# Substitutions in a helical minibinder against an SMI1/KNR4 family protein

The starting design was a 66-residue minibinder that laid two helices across its target, an SMI1/KNR4 family protein from Bacteroidaceae. All structures and effects described here came from computation, and none was measured experimentally.

Target sequence: MNATNFVKTFIEITPTKKDYQEKAPDLDSIIDILVNNHKIGKKNVHTDVPEKDAILDLIFNYDVSSLEIQNFKFNKEDDVTENDNFIFVGWEEAFPFAISKQTGEIVETDWGTPDYIVNYLAKDQESFLEALIELEKLDQKRLFDSITDEEEDEVAKKIQSIIGGEKYQLYQ

Starting design: GLTPYQRWQGLERYYNQKAVIRQKFADFGDVYDNGELTSDEARKKARELKAEVLAAKHGRYEYVKL

Here is the predicted structure of the unmutated complex.
């Protein structure tokens, strides 16, 4: 999933504040958190990024500073850093995640030890974004509908296939 | 399974827990930046805080008997 399709799909699937209020009218504070964590803004400039570099394209060409999915946050363009091995593109809570320059894999590195890989998240940038969309759909289904254990297992298998197999763990 | 209202209550509990854990990460970062921890102590503490966040996330949709 490239950045353009990620943004389009995310906007299409994201509930409005009114949608949340109809389901949970007594929970305004949680609704405000959900609304504030599900924003993708526009930028007035264009940076030419290869389509395969979907995370970088997202960071450079969209405002993702208010976006959080499953505790994943993206760096603002000016906060992207790199070393010889990694491009650091965001955080899962306090743990950085990065693009491996050698393999193109999305990895999570240790707190305070940015060269030490603690988890393999996805095989590439496009697979990472596609998996985040599936996780977002799952969360919305849990809140607005019901989900069976079988349906949740099917989504977990789908995500595992998207991210590249047993080496990778993004949904815990 | 959980009712829709129980899932919203679980989500509220999770975000309250998450705010507490995020404060623990901030406090831990200050202790580490002040040089009060070895590298091994810092790595262990950071992994404990991550495990606490993941446990809170996994529990967000569990049944809570009131």
């Amino acid at each position: 999933m490239n950045a353009t399709n990620f943004v389009k799909t995310f906007i299409e699937i994201t509930p409005t504040k009114k949608d949340y209020q109809e389901k949970a009218p007594d929970l305004d504070s949680i609704i405000d958190i959900l609304v504030n964590n599900h924003k993708i803004g526009k930028k007035n400039v264009h940076t030419d990024v290869p389509e395969k570099d979907a995370i970088l394209d997202l960071i450079f060409n969209y405002d993702v500073s208010s976006l959080e999915i499953q505790n994943f946050k993206f760096n603002k363009e000016d906060d992207v850093t790199e070393n010889d091995n990694f491009i650091f593109v965001g955080w899962e809570e306090a743990f950085p995640f990065a693009i491996s320059k050698q393999t193109g894999e999305i990895v999570e590195t240790d707190w305070g030890t940015p060269d030490y890989i603690v988890n393999y998240l996805a095989k590439d940038q496009e697979s990472f974004l596609e998996a985040l969309i599936e996780l977002e759909k799952l969360d919305q289904k849990r809140l607005f509908d019901s989900i069976t254990d079988e349906e949740e297992d099917e989504v977990a298998k789908k995500i595992q296939s998207i991210i590249g197999g047993e080496k990778y763990q993004l949904y815990q | 399974g959980l009712t829709p209202y129980q899932r919203w209550q679980g989500l509220e509990r999770y975000y309250n827990q998450k705010a507490v854990i995020r404060q623990k990460f901030a406090d831990f970062g200050d202790v580490y930046d002040n040089g009060e921890l070895t590298s091994d102590e810092a790595r262990k503490k950071a992994r404990e805080l991550k495990a606490e966040v993941l446990a809170a996330k996994h529990g967000r949709y569990e049944y809570v008997k009131l």

On the binder's first helix, Trp8, Leu11 and Tyr15 covered a hydrophobic patch around target Ile30, Leu34 and Leu143, while Lys18 and Arg22 paired with target Glu68 and Glu93. The second helix ran from target Trp111 and Phe95, past several acidic residues, toward target Gln172 and Arg142. Each variant introduced one substitution into the best design so far, the incumbent, and was compared with it.

## Arginine 47 to tyrosine

Arg47, on the binder's second helix, formed a salt bridge with target Asp110. Replacing it with tyrosine left predicted binding about the same, and the starting design remained the incumbent. The ring gave up the bridge and lay against target Phe95 and Val118, so new nonpolar contact may have offset the lost charge pair.

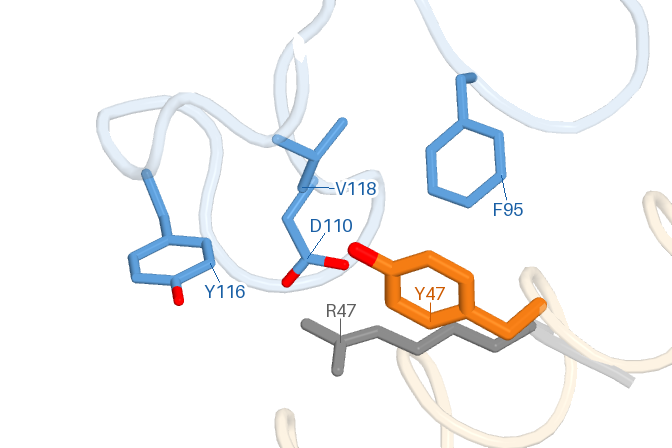
Arginine 47 (gray) to tyrosine (orange), with target Phe95, Asp110, Tyr116 and Val118 in blue. Each close-up shows one of several predicted models, with close polar atoms joined by dashes; the description keeps to bonds found in a majority of the models.

## Tryptophan 8 to methionine

On the first helix, binder Trp8 sat among target Tyr20, Lys23, Ala24, Leu27, Leu34 and Leu143, and hydrogen bonded to the backbone of the last. Methionine was predicted to strengthen binding greatly, and this variant became the incumbent.

Met8 retained contact with target Tyr20, Ala24, Leu34 and Leu143 and reached Ile31. Nearby, binder Pro4 met target Lys23, and binder Tyr5 hydrogen bonded to target Asp26. A slim, flexible side chain probably fitted the patch better than the bulky indole, letting the start of the helix settle enough to outweigh the lost hydrogen bond.

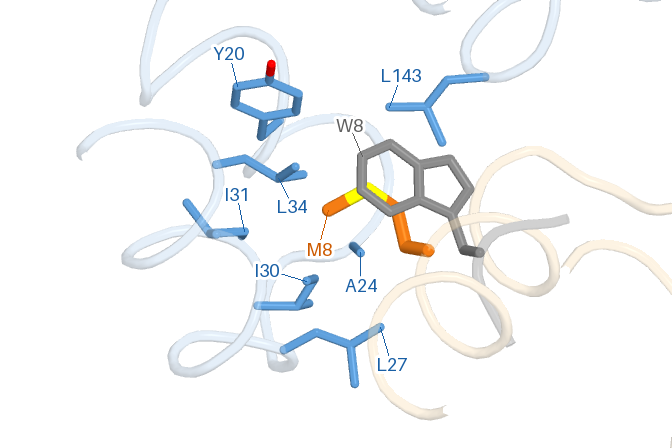
Tryptophan 8 to methionine, among target Tyr20, Ala24, Ile31, Leu34 and Leu143.

## Tyrosine 61 to histidine

Binder Tyr61, late in the second helix, rested against target Arg142. Histidine in its place was predicted to weaken binding and was not kept. The smaller ring still touched that arginine and added a hydrogen bond to it, while binder Lys65 gained a salt bridge to target Asp149. These contacts did not explain the decline.

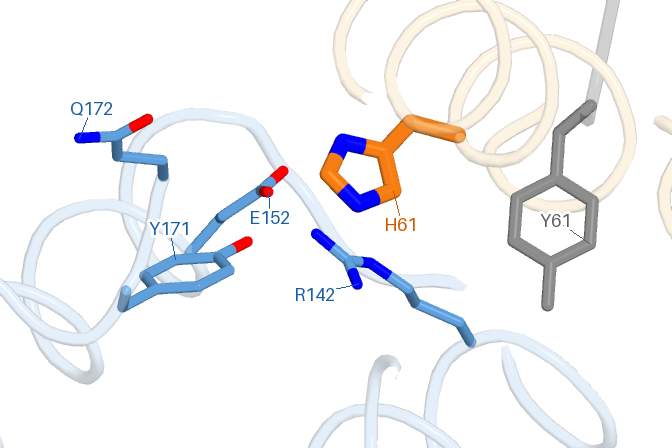
Tyrosine 61 to histidine near target Arg142, Glu152 and Tyr171, with the old binder laid onto the new pose.

## Methionine 8 to phenylalanine

The incumbent's Met8 lay among target Tyr20, Ala24, Ile31, Leu34 and Leu143. With phenylalanine there, predicted binding was essentially unchanged, so methionine stayed. The ring occupied much the same site, exchanging target Ile31 for Lys23 and Phe144. Since an aromatic residue was tolerated, tryptophan's disadvantage probably lay in its size or shape.

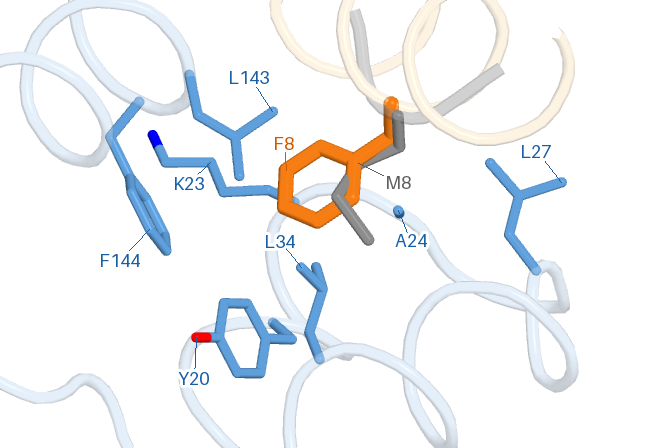
Methionine 8 to phenylalanine, with target Tyr20, Lys23, Leu34, Leu143 and Phe144.

## Lysine 57 to asparagine

From the second helix, binder Lys57 donated hydrogen bonds to target Gln70 and the backbone of Gln172. Shortening it to asparagine was predicted to weaken binding, and lysine was retained. Asn57 bonded to target Asn71 instead, and a few contacts loosened elsewhere. Lysine's reach apparently let it link two parts of the target that the short amide could not span.

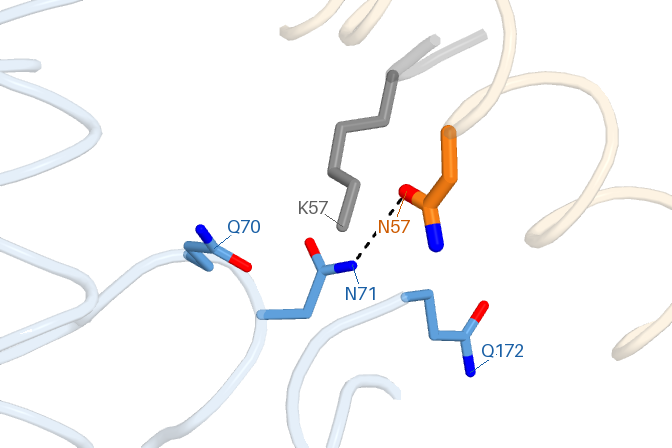
Lysine 57 to asparagine, beside target Gln70, Asn71 and Gln172.

## Serine 39 to leucine

Binder Ser39, near the start of the second helix, had no consistent partner on the target. The leucine variant was predicted to strengthen binding and took over as incumbent. Leu39 reached target Trp111, and binder Arg43 gained a hydrogen bond to that residue's backbone. Further along, binder Arg47 and Lys50 settled against target Phe95 and Glu92, respectively. Covering the indole with a nonpolar side chain probably helped seat this helix.

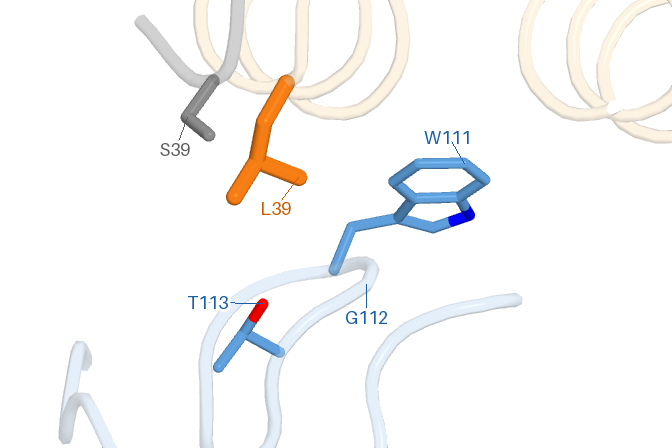
Serine 39 to leucine, by the target loop bearing Trp111, Gly112 and Thr113.

## Leucine 39 to tyrosine

The binder's new Leu39, in contact with target Trp111, was next changed to tyrosine. Binding was predicted to weaken, so leucine was carried forward. Tyr39 left the indole to hydrogen bond with target Thr113, and the neighbouring contacts that had arrived with leucine disappeared. This suggested that the position's value lay in covering target Trp111 and that bulk alone was insufficient.

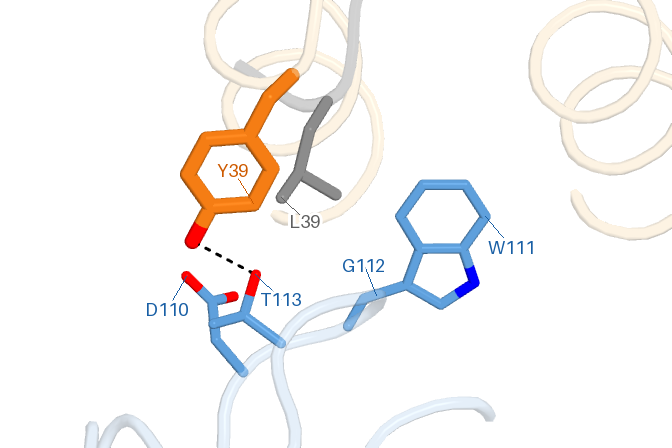
Leucine 39 to tyrosine, with target Asp110, Trp111, Gly112 and Thr113.

## Arginine 47 to histidine

Binder Arg47 now leaned on target Phe95 as well as pairing with Asp110. Histidine made no appreciable difference to predicted binding, and the incumbent stood. His47 kept both partners, with a hydrogen bond replacing the salt bridge, which implied that a full positive charge was dispensable here.

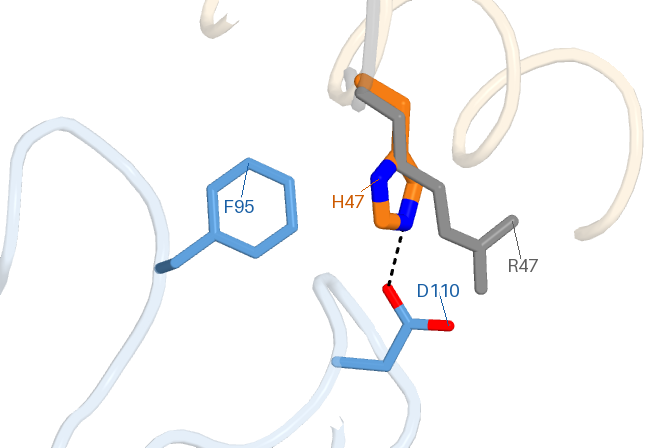
Arginine 47 to histidine, next to target Phe95 and Asp110.

## Glutamine 9 to methionine

Gln9, on the binder's first helix, only grazed target Leu27. The methionine variant was predicted to bind about equally well and was not adopted. Met9 made similarly marginal contact with that leucine, so its greater hydrophobicity probably found little surface to bury.

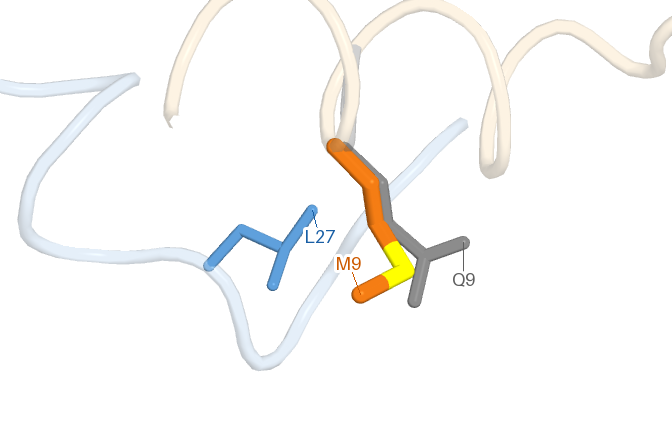
Glutamine 9 to methionine, near target Leu27.

## Histidine 58 to tyrosine

On the second helix, binder His58 lay against the target's terminal Gln172 and hydrogen bonded to its backbone. Substituting tyrosine was predicted to weaken binding, and the variant was set aside. Tyr58 scarcely met the terminal residue, and binder Lys57 also lost its bond there. The longer ring probably could not place its polar group where histidine had.

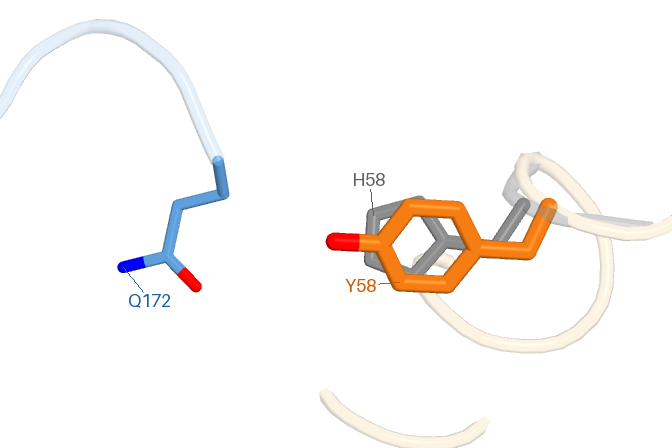
Histidine 58 to tyrosine, beside target Gln172.

## Arginine 22 to tryptophan

Binder Arg22, midway along the first helix, formed salt bridges with target Glu68 and Glu93, although it also lay near the positive target Lys73. Tryptophan was predicted to weaken binding severely, and arginine stayed. The variant could not be placed reliably on the target, so its contacts were unknown. A large neutral ring would remove the charge pairs and might crowd this polar site.

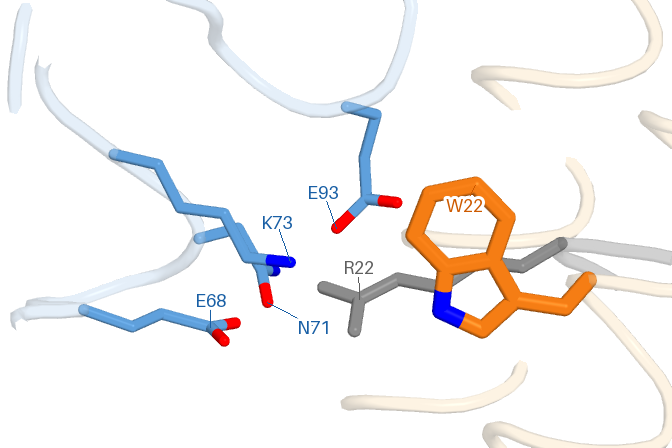
Arginine 22 to tryptophan near target Glu68, Lys73 and Glu93, with the variant laid onto the earlier design's pose.

## Arginine 7 to alanine

Early in the first helix, binder Arg7 hydrogen bonded to the backbone of target Arg142 and Leu143 and lay along Leu143 and Ser146. Truncation to alanine brought a large predicted weakening of binding and was rejected. No dependable arrangement of the complex emerged. A methyl group cannot hydrogen bond to backbone carbonyls, so the substitution probably removed an anchor for this end of the helix.

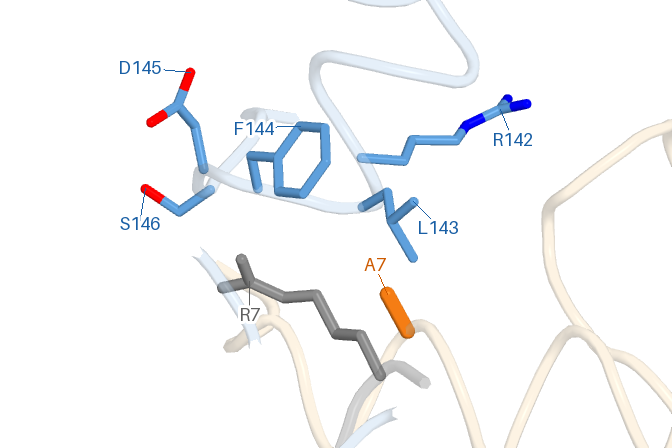
Arginine 7 to alanine, with the target segment from Arg142 to Ser146.

## Arginine 47 to aspartate

This substitution reversed the charge of binder Arg47, which touched target Phe95 and paired with Asp110. It was predicted to weaken binding and was discarded. Asp47 made no lasting contact with the target, and binder Ala42 and Arg43 lost interactions with target Trp111. Unlike tyrosine and histidine, aspartate offered nothing to target Phe95, and it was probably also repelled by target Asp110.

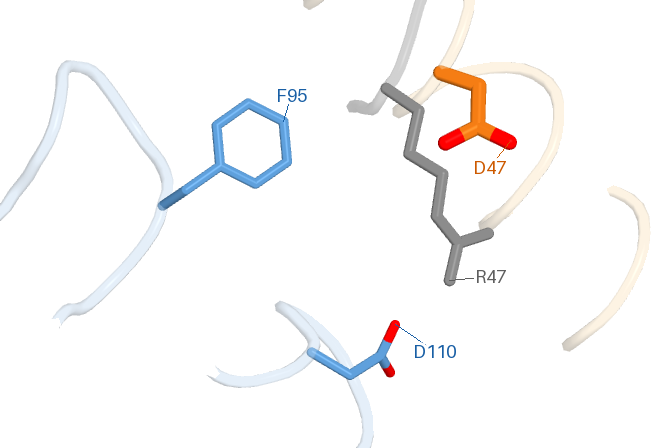
Arginine 47 to aspartate, with target Phe95 and Asp110.

## Phenylalanine 28 to leucine

Late in the first helix, binder Phe28 rested on target Trp111. Leucine was predicted to strengthen binding, making this variant the incumbent. Leu28 touched the same tryptophan, and the only added contact was a distant hydrogen bond from binder Arg7 to the backbone of target Asp145. The smaller side chain may have fitted more easily, but the contacts gave no clear explanation.

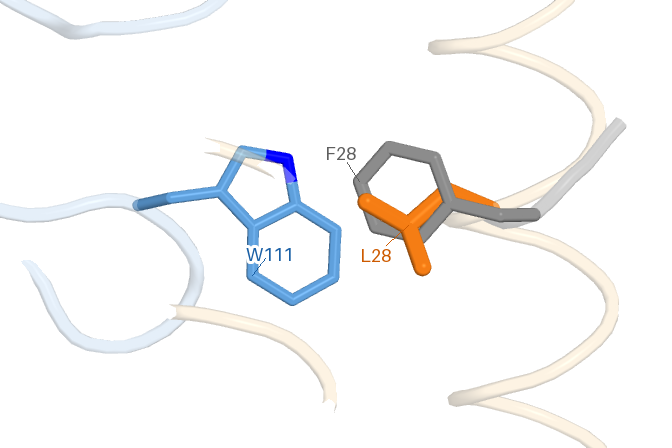
Phenylalanine 28 to leucine, beside target Trp111.

## Arginine 43 to lysine

Binder Arg43, on the second helix, lay across target Asp110 and Trp111, forming a salt bridge with the former and hydrogen bonds to the backbone of target Trp111 and Thr113. Predicted binding held level with lysine, and the incumbent was unchanged. Lys43 preserved the salt bridge and a hydrogen bond to target Thr113, suggesting that either long, positive side chain could serve.

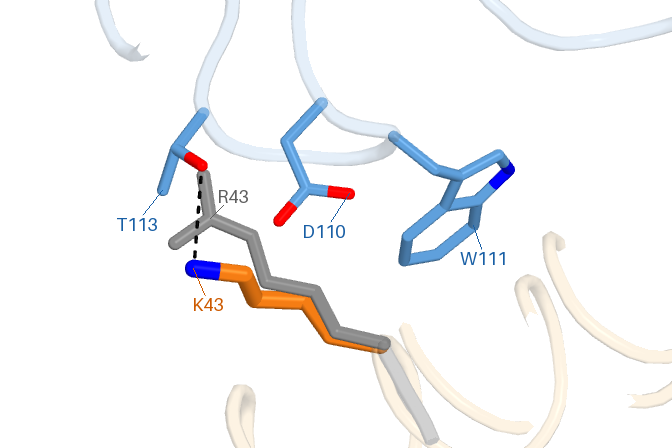
Arginine 43 to lysine, with target Asp110, Trp111 and Thr113.

## Phenylalanine 25 to isoleucine

Phe25, on the binder's first helix, covered target Ala94 and Phe95. Isoleucine was predicted neither to strengthen nor to weaken binding appreciably, so phenylalanine remained. Ile25 contacted target Glu93 and Ala94 but no longer Phe95. Nonpolar bulk seemed sufficient here without an aromatic ring.

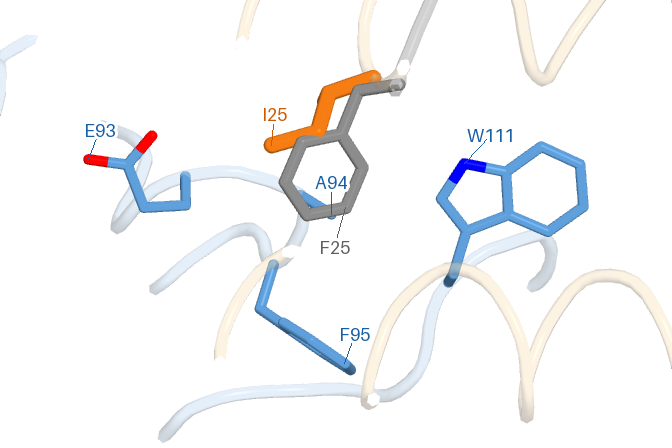
Phenylalanine 25 to isoleucine, near target Glu93, Ala94, Phe95 and Trp111.

## Arginine 43 to tyrosine

Binder Arg43, still paired with target Asp110 and bonded to the adjoining loop, was then replaced by tyrosine. This was predicted to weaken binding and was not carried forward. Tyr43 touched the same target residues as lysine had and likewise hydrogen bonded to Thr113, but it could form no salt bridge. The comparison pointed to positive charge as the important property at this position.

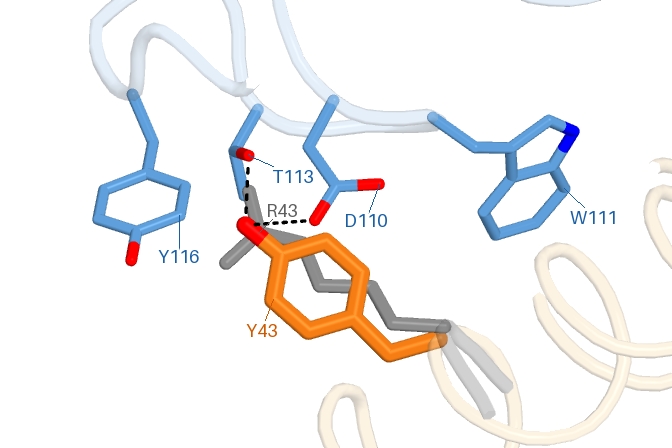
Arginine 43 to tyrosine, among target Asp110, Trp111, Thr113 and Tyr116.

## Arginine 60 to phenylalanine

Late in the second helix, binder Arg60 formed a salt bridge with target Asp139 but also sat close to the like charge of target Arg142. With phenylalanine, binding was predicted to strengthen, and the variant became the incumbent.

Phe60 itself only brushed target Leu143. Elsewhere, binder Tyr5, Gln9 and Phe25 gained contacts with target Pro25, Leu27 and Glu93, respectively, while others lapsed, including that between binder Leu28 and target Trp111. Relief of repulsion may have outweighed the lost salt bridge, since the ring added little direct contact.

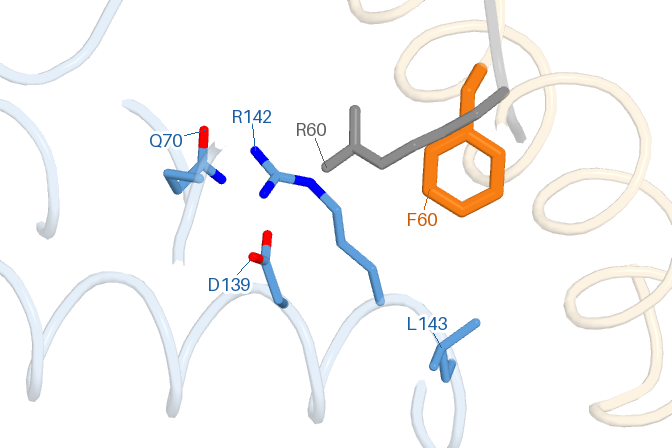
Arginine 60 to phenylalanine, with target Gln70, Asp139, Arg142 and Leu143.

## Arginine 47 to histidine alongside Leu28 and Phe60

In the updated incumbent, Arg47 still touched target Phe95 and paired with Asp110. Histidine again left predicted binding about where it was, and arginine was kept. His47 maintained the aromatic contact and hydrogen bonded to the aspartate, which probably accounted for its tolerance in both backgrounds.

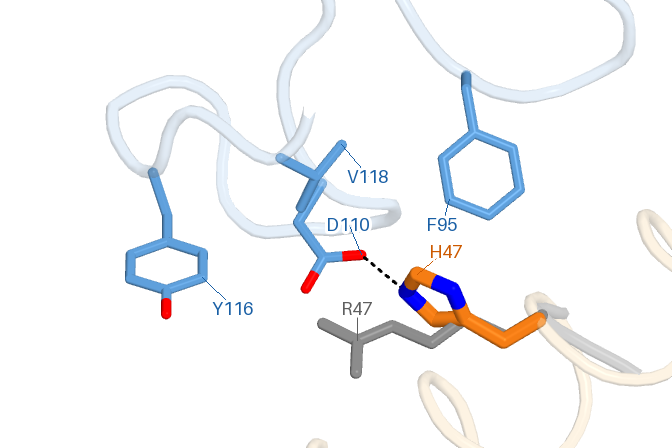
Arginine 47 to histidine, with target Phe95, Asp110, Tyr116 and Val118.

## The design with Met8, Leu28, Leu39 and Phe60

The best design overall combined tryptophan 8 to methionine, phenylalanine 28 to leucine, serine 39 to leucine and arginine 60 to phenylalanine. Together they were predicted to strengthen binding greatly over the start, and the interface was modelled with confidence.

Final design: GLTPYQRMQGLERYYNQKAVIRQKFADLGDVYDNGELTLDEARKKARELKAEVLAAKHGFYEYVKL

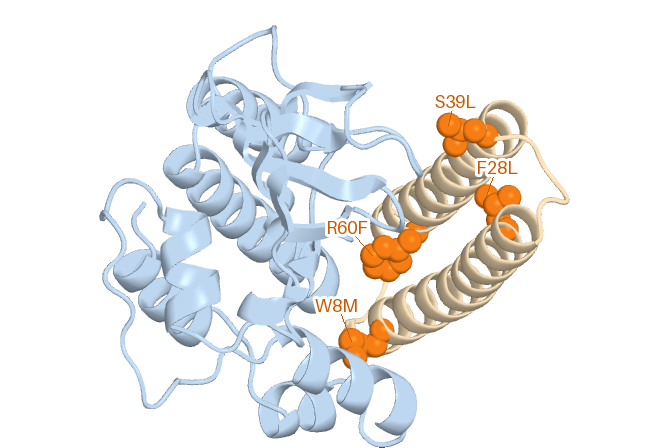
The whole final complex, with the target in pale blue, the binder in pale orange and the side chains that differ from the start as orange spheres.

The predictions favored well-fitted nonpolar side chains at two sites. Against the target patch around Leu34 and Leu143, binder position 8 did better with methionine or phenylalanine than with tryptophan. Near target Trp111, leucine was preferred at binder positions 28 and 39, while neighbouring position 25 accepted phenylalanine or isoleucine.

Among the binder's polar positions, the predictions favored arginine at 7 for the target backbone near Leu143, arginine at 22 for target Glu68 and Glu93, and arginine or lysine at 43 for target Asp110. Binder Lys57, His58 and Tyr61, around the target's C-terminus and Arg142, each outperformed the one alternative tried. Position 47 tolerated arginine, histidine or tyrosine, all able to reach target Phe95.

The changes to avoid, on these predictions, were removing the positive side chains at binder positions 7, 22 and 43, placing an acid opposite target Asp110, and introducing tyrosine at 39 or 58. A salt bridge was not always worth keeping, however: beside target Arg142, binder position 60 fared better with neutral phenylalanine than with arginine.